# Editing a nanobody against mannose-6-phosphate isomerase

The starting design is a 121-residue nanobody modelled against a cupin-superfamily mannose-6-phosphate isomerase from Bacillota. All structures here, and all judgments of whether an edit helps, harms or preserves binding, are computed rather than measured.

Target sequence: MYYNPYPCPHWGNPPLFPPDYWRPPLIDLKDYGADPFVVNIEEATLQNPNFRTALWTGKHLQLTLMSIEIGDDIGLEVHPDVDQFLRIEQGQGIVLMGDNKNNLYFQRRVSDNYAIFVPAGIWHNVINTGCTPLKLYSIYAPPEHPHGTIHRTKADAEKAKERKSY

Starting nanobody: EVQLVESGGGLVQPGGSLTLSCAASGFTFSKYMMAWYRQAPGKKRELVAGIIIDGDTFYMDSVKGRFTISRDNAKNSVYLQMNSLRAEDTAVYYCARYGSSDPGSTSSKHWGQGTLVTVSS

Computed backbone of the complex, before any changes:
């Protein structure tokens, strides 16, 4: 219907998009938590330009939108007390998981519409192996990042982790 | 100590072929995803191809159909067969292991020192 087609070839004919008048409405990407909120999550995820944007932060769960640059990754990390769900809305990647950073025994391809479940205490990473930015959203239970978190780049996210360590 | 040593780079004409090798030591090679990256002058380092522990592979679109990644767990080695080389393939090629190498490190990858590939007429 309407897609911003990426330069990567794909199987079948891409749909033709008239440039402007078939676009979905722009979503104001900010943290709407913890108020009642309804959104087209695919459209919000595809419109997100940032490495991480908190979209809804509540008491028990948090949703963030993510965009991972071509050939980049989220970064190897673990959340000792947080289960994490990720859903790929657009792109191709590899998910790595394991019981420590030196034993990432679980490795799987993911693409559009794949769900990834990361139990608390499991080391994980997601790598963008596609030809477009990898667009996904993540749900943390309980919340992992401060309310309203925006990391424009992966480097910004890494700086935020360093400040948190003290 | 984790070590990754790339070799096989050199000067080649457009349309030519090269095989890059990466010898790994200091870790249980078979338990890690391995990848090749490259960095052209003035550009950021980019992913080229990778191979996961079950032998499944992926390729970035710029090299798909021309490059082949493989691994030999008995020799602790990963290879990149590069065919139909183009001028835009000129770069330093780096072997990478996914996963931290040190207990205190925040890095997601361990890098080799690189091998230069120059494709020039």
């Amino acid at each position: 219907m309407y897609y911003n087609p990426y330069p990567c070839p794909h199987w079948g004919n891409p749909p033709l998009f008239p440039p402007d008048y078939w676009r979905p409405p722009l979503i104001d990407l900010k943290d709407y938590g913890a108020d009642p909120f309804v959104v087209n999550i695919e459209e919000a995820t595809l419109q997100n330009p940032n490495f991480r944007t908190a979209l809804w932060t509540g008491k028990h769960l948090q949703l963030t939108l993510m965009s991972i640059e071509i050939g980049d990754d989220i970064g190897l990390e673990v959340h000792p007390d947080v289960d994490q769900f990720l859903r790929i809305e657009q792109g191709q990647g590899i998910v790595l998981m394991g019981d420590n950073k030196n034993n990432l025994y679980f490795q799987r391809r993911v693409s559009d519409n794949y769900a990834i479940f990361v139990p608390a205490g499991i080391w994980h990473n997601v790598i963008n192996t596609g030809c477009t930015p990898l667009k996904l959203y993540s749900i943390y239970a309980p919340p992992e990042h401060p309310h309203g978190t925006i990391h424009r780049t992966k480097a910004d996210a890494e700086k935020a982790k360093e400040r948190k360590s003290y | 100590e984790v070590q990754l040593v790339e070799s096989g780079g050199g000067l080649v004409q457009p349309g030519g072929s090269l095989t890059l090798s990466c010898a790994a030591s200091g870790f249980t090679f078979s338990k890690y995803m391995m990848a090749w990256y490259r960095q052209a002058p003035g550009k950021k380092r980019e992913l080229v191809a990778g191979i996961i522990i079950d032998g499944d592979t992926f390729y970035m679109d710029s090299v798909k159909g021309r490059f082949t990644i493989s691994r030999d767990n008995a020799k602790n080695s990963v290879y990149l067969q590069m065919n139909s080389l183009r001028a835009e393939d000129t770069a330093v090629y780096y072997c990478a292991r996914y996963g931290s190498s040190d207990p205190g490190s925040t890095s997601s990858k361990h890098w080799g020192q690189g091998t230069l590939v120059t494709v020039s007429s």

Residues are numbered sequentially along each chain, not by an antibody scheme. The binder's Met33, Ile52, Phe58 and Tyr98 cover a hydrophobic patch formed by Ile94, Leu96 and Ile127 on the target's strands. Binder Tyr32 and CDR3 hold the target loop carrying Lys101 and Asn102. Salt bridges join binder Asp56 to target Arg109, and binder Lys109 to target Asp73.

Each candidate edits the best nanobody so far, called the template, and is compared with it.

## Lys31Thr and Asp56Glu

Against the starting template, Lys31Thr with Asp56Glu gives about the same predicted binding. Position 31 in CDR1 only grazes the target, at Asn103 and Gln107 as lysine and at Leu104 and Gln107 as threonine. In CDR2, glutamate keeps the salt bridge to target Arg109, which seems to accept either length of acidic side chain. Neither edit is kept.

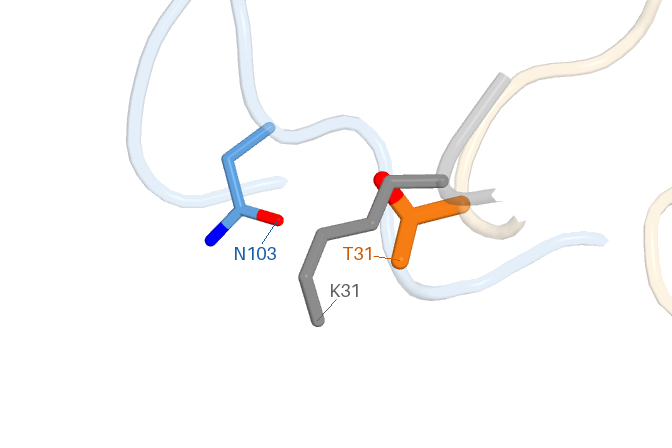
Lys31Thr near target Asn103, with the old side chain in gray, the new one in orange and the target in blue. In every panel, a dashed line is a polar contact in that particular model; the text follows the consensus of the predictions, so the two can differ.

## Ile52Leu and Ser100Ala

The Ile52Leu and Ser100Ala candidate looks like a far better binder than the template in the prediction. Leu52 in CDR2 rests against target Ile94 and Gln107, as isoleucine does. Ala100 in CDR3 keeps serine's packing against target Lys101 and adds a hydrogen bond between their backbones.

Alanine may help the loop settle, and leucine's different branching may fit the strands better, but their contributions cannot be separated. Both edits enter the template.

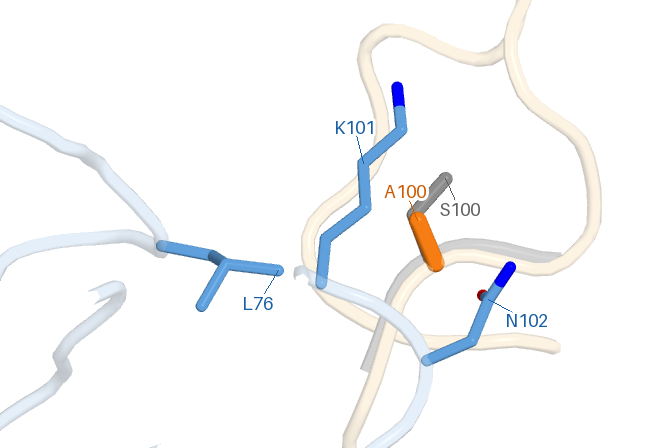
Ser100Ala with target Leu76, Lys101 and Asn102.

## Ile53Leu

Consider Ile53Leu, which is predicted to worsen binding. This CDR2 position retains its packing and backbone hydrogen bond with target Gln107, and leucine also reaches target Tyr105. The contacts do not explain the loss, a reminder that touching more of the target need not help. Ile53 stays.

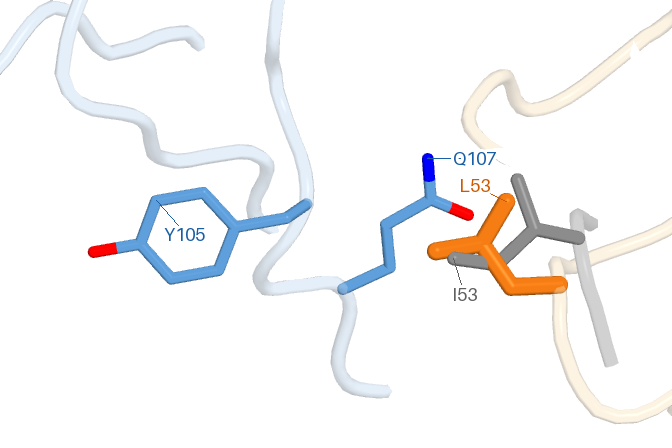
Ile53Leu beside target Tyr105 and Gln107.

## Met33Gln, Leu52Gln and Ala100Thr

Think of Met33Gln, Leu52Gln and Ala100Thr together as a large downgrade to predicted binding. In the template, Met33 lies against target Leu96 and Ile127, Leu52 against target Ile94 and Gln107, and Ala100 against target Lys101. The candidate cannot be placed reliably, so its contacts are unknown.

Burying polar glutamines on a hydrophobic patch is a plausible cost, though branched threonine could also disturb CDR3. The edits are dropped.

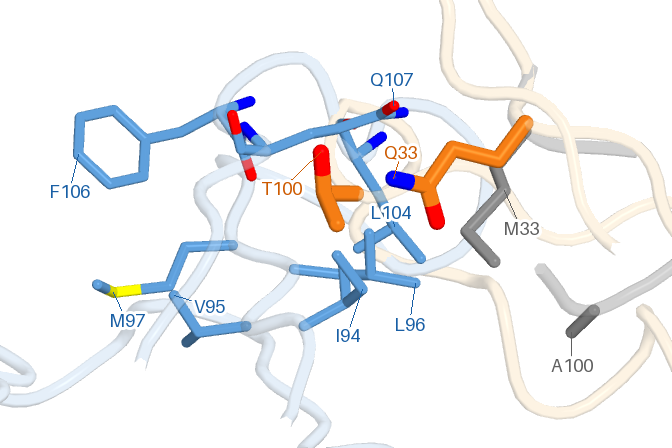
Met33Gln and Ala100Thr laid onto the template's pose, with target residues including Ile94, Leu96, Leu104 and Gln107.

## Ser101Pro

Ser101Pro, applied to this binder, yields predicted binding on a par with the template. Serine in CDR3 only brushes target Asn102, and proline makes no lasting contact. The loop appears to tolerate a more restricted backbone here without benefiting from it. Ser101 remains.

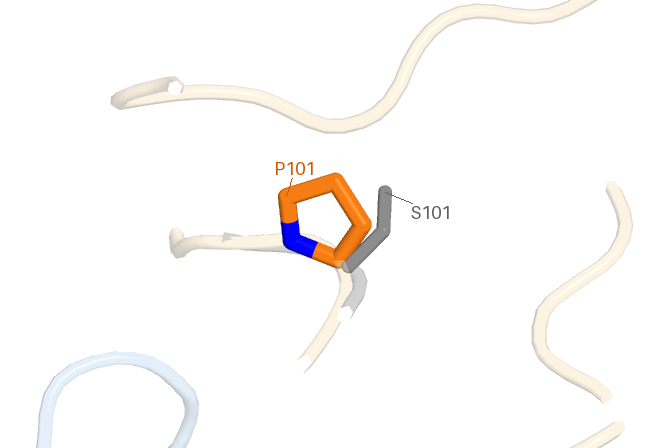
Ser101Pro, with no target residue close enough to draw.

## Met33Leu

Following Met33Leu, the complex shows improved predicted binding. Methionine in CDR1 packs against target Leu96 and Ile127, whereas leucine only lightly touches those residues and target Ile94 and Gln107. Elsewhere, binder Ser108 gains packing against target Gly75.

Leucine is still hydrophobic but shorter and less flexible, which may let the surrounding interface seat more easily. Leu33 is carried forward.

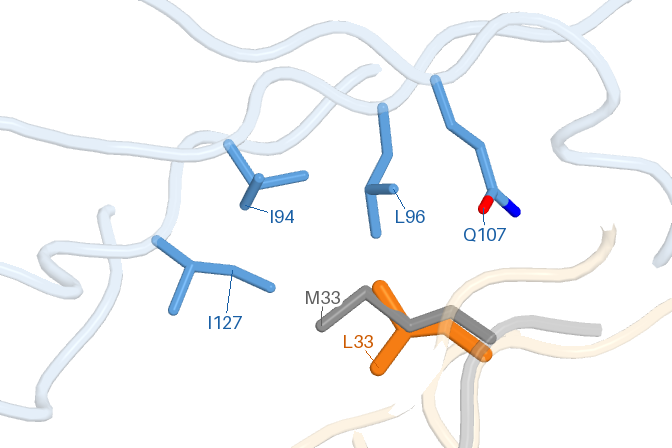
Met33Leu facing target Ile94, Leu96, Gln107 and Ile127.

## Ala100Gln

Compared with the template, Ala100Gln comes out about equal in computed binding. Glutamine preserves the backbone-to-backbone hydrogen bond with target Lys101 but loses alanine's packing there, while binder Asp102 gains a backbone hydrogen bond to that lysine. These changes may offset each other. Ala100 stays.

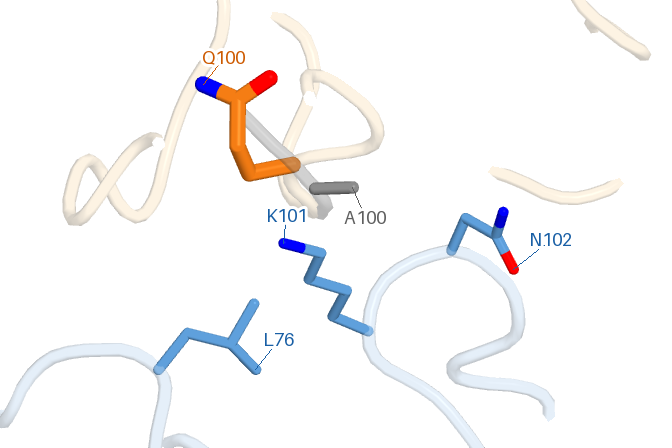
Ala100Gln with target Leu76, Lys101 and Asn102.

## Leu52Asn and Lys109Arg

The Leu52Asn and Lys109Arg candidate looks, as modelled, like a far worse binder. In the template, Leu52 covers target Ile94 and Gln107, and Lys109 in CDR3 pairs with target Asp73 near the like-charged target Lys154. No dependable pose emerges for the candidate.

Both candidates with a polar amide at position 52 fare badly, suggesting a need for hydrophobicity there. Neither isolates that edit, however, and arginine may contribute here. The template is unchanged.

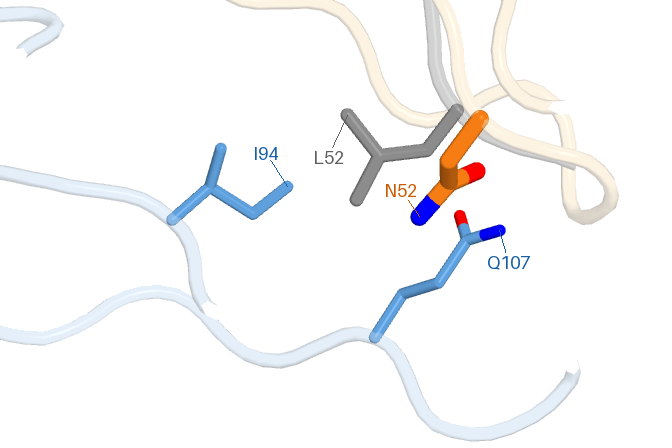
Leu52Asn with target Ile94 and Gln107.

## Phe29Val, Lys31Ser and Gly104Asp

Consider Phe29Val, Lys31Ser and Gly104Asp, which together are expected to improve binding. CDR1 positions 29 and 31 have no persistent target contact before or after. In CDR3, Asp104 just reaches target Lys101, where glycine makes no stable contact, and binder Ser108 loses its packing against target Gly75.

Attraction between aspartate and lysine, or altered loop shape, might help, but the contacts give no clear explanation. All three edits join the template.

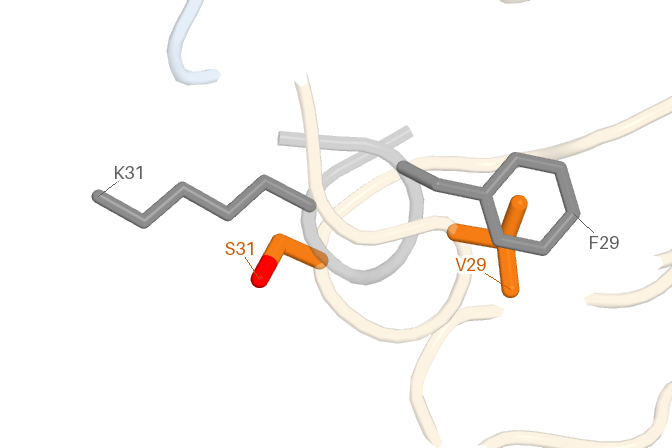
Lys31Ser and Phe29Val, with no target residue near enough to show.

## Tyr32Leu, Arg97Ser and Tyr98Asp

Think of Tyr32Leu, Arg97Ser and Tyr98Asp as a predicted downgrade to binding. Leu32 in CDR1 still meets target Asn102 but lacks tyrosine's hydrogen bond to its backbone. In CDR3, Ser97 loses arginine's faint contact with the same residue.

Asp98 keeps contact with target Leu96 and hydrogen-bonds to target Asn125, but gives up target Ile127 and sits near the negative target Asp73. Binder Leu33 gains packing on target Leu96, while CDR3 loses several contacts with target Lys101. Charge repulsion and lost aromatic cover may both matter. None of the edits is kept.

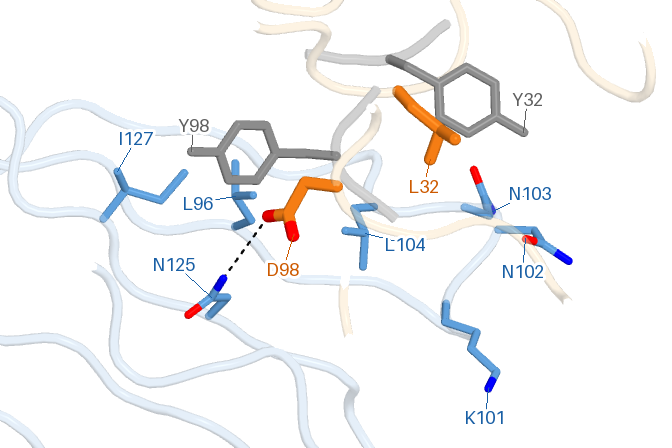
Tyr98Asp and Tyr32Leu among target residues including Leu96, Asn102, Asn125 and Ile127.

## Ile53Tyr

Ile53Tyr, applied to the template, yields a roughly equivalent binder in the prediction. Tyrosine keeps the backbone hydrogen bond and packing with target Gln107 but loses the packing on target Tyr105 that isoleucine makes in this template. Binder Leu33 settles against target Leu96. There seems to be room for a ring but no net benefit, so Ile53 stays.

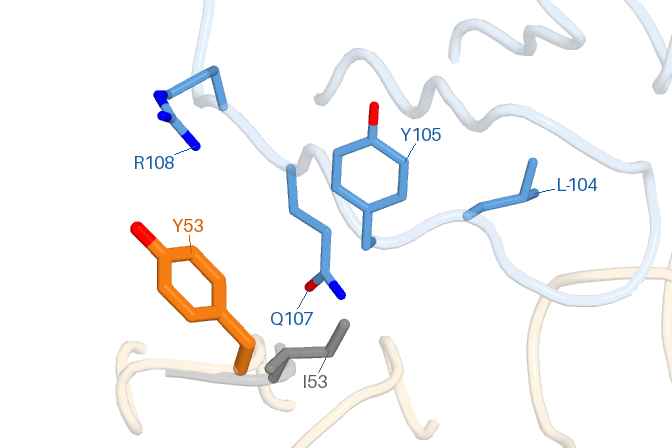
Ile53Tyr with target Leu104, Tyr105, Gln107 and Arg108.

## Gly99Glu and Ala100Trp

Following Gly99Glu and Ala100Trp, the modelled complex shows impaired binding. Glu99 packs against target Leu104, which glycine only skims. Trp100 loses alanine's hold on target Lys101 and merely grazes target Asp73 and Leu76.

Binder Tyr98 gains a hydrogen bond to target Asp73, but binder Pro103 and Ser105 lose theirs to target Lys101, as does binder Ser108 to target Leu76. The added bulk probably rearranges CDR3. Both edits are discarded.

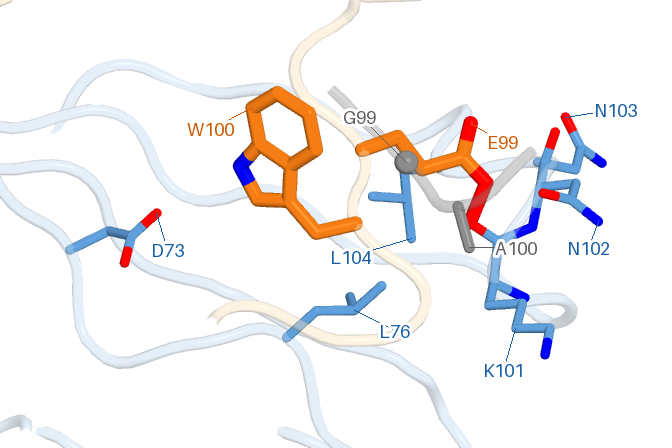
Ala100Trp and Gly99Glu with target residues including Asp73, Leu76, Lys101 and Leu104.

## Tyr32Ala, Tyr98Val and Ser108Trp

Set against the template, Tyr32Ala, Tyr98Val and Ser108Trp give worse computed binding. Ala32 loses tyrosine's packing and hydrogen bond with target Asn102. Val98 scarcely reaches target Leu96 and Ile127, which the ring covers. Trp108 forfeits serine's packing and hydrogen bond with target Leu76 and finds no steady partner.

Binder Ala100 and Pro103 also release target Lys101. Any of these losses could contribute, and the template stands.

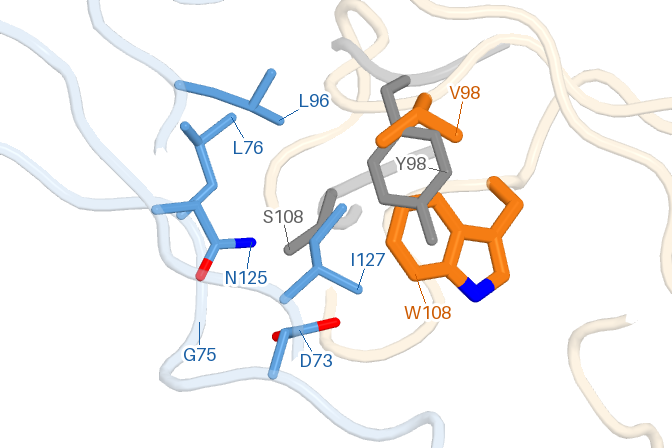
Tyr98Val and Ser108Trp with target residues including Gly75, Leu76, Leu96 and Ile127.

## Leu33Met

The Leu33Met candidate looks like a worse binder than the template by prediction. Methionine restores closer packing against target Leu96 and Ile127. However, binder Tyr32 loses its packing on target Asn102, and binder Ser108 its hydrogen bond to target Leu76. Binder Lys109 no longer sits near the like-charged target Lys154, which apparently does not compensate.

This reversal supports the idea that methionine's own contacts come at a cost to the wider interface. Leu33 stays.

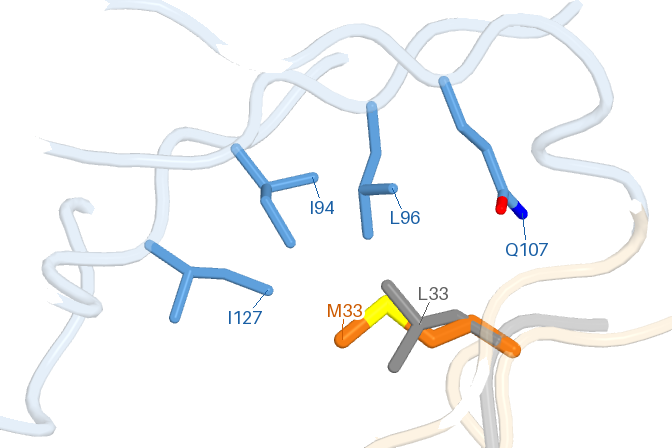
Leu33Met facing target Ile94, Leu96, Gln107 and Ile127.

## Gly99Leu and Ser108Leu

Consider Gly99Leu with Ser108Leu, a pair predicted to weaken binding greatly. Glycine lies lightly against target Leu76, Lys101 and Leu104, whereas Leu99 occupies the target's Ile94, Leu96 and Ile127 patch. Leu108 loses serine's hold on target Leu76.

Also gone are binder Tyr32's packing on target Asn102, binder Ala100's backbone bond with target Lys101, and the salt bridge from framework Lys44 to target Glu69. Such scattered losses suggest that the whole nanobody shifts. Neither edit is kept.

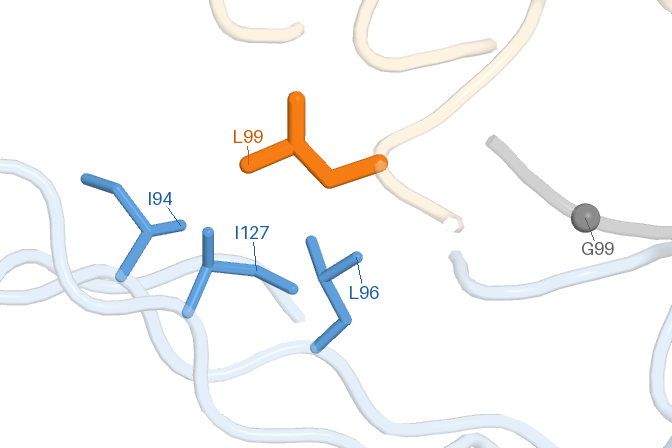
Gly99Leu with target Ile94, Leu96 and Ile127, showing the template laid onto the new pose.

## The resulting design

The best design carries Phe29Val, Lys31Ser, Met33Leu, Ile52Leu, Ser100Ala and Gly104Asp. It is predicted to bind far better than the start, and its interface is modelled with confidence.

Final nanobody: EVQLVESGGGLVQPGGSLTLSCAASGFTVSSYLMAWYRQAPGKKRELVAGILIDGDTFYMDSVKGRFTISRDNAKNSVYLQMNSLRAEDTAVYYCARYGASDPDSTSSKHWGQGTLVTVSS

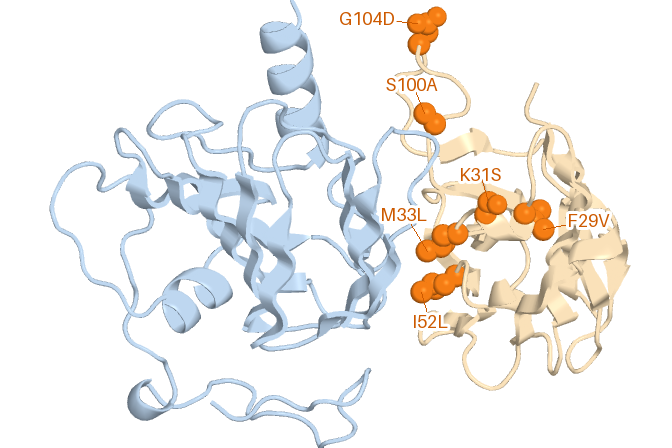
The final complex, with the target in pale blue, the binder in pale orange and side chains that differ from the start as orange spheres.

## What this target wants from a binder

The predictions favor hydrophobic cover over target Ile94, Leu96 and Ile127, supplied by binder Leu52, Phe58 and Tyr98. Beside them, leucine is preferred to methionine at binder position 33, a result tested in both directions. At position 53, isoleucine and tyrosine both do better than leucine.

Around that patch, the favored designs keep binder Tyr32 on target Asn102 and small residues at binder positions 99, 100 and 108, although glutamine is tolerated at 100. This seems to preserve CDR3's hydrogen bonds to target Lys101 and Leu76. They also retain an acid at binder position 56 for target Arg109, and the best design pairs binder Lys109 and Lys44 with target Asp73 and Glu69, respectively.

The predictions disfavor polar amides at binder positions 33 and 52, loss of the tyrosines at 32 and 98, and bulky residues at 99, 100 and 108. These warnings come from combined edits, so each is less certain for any one position.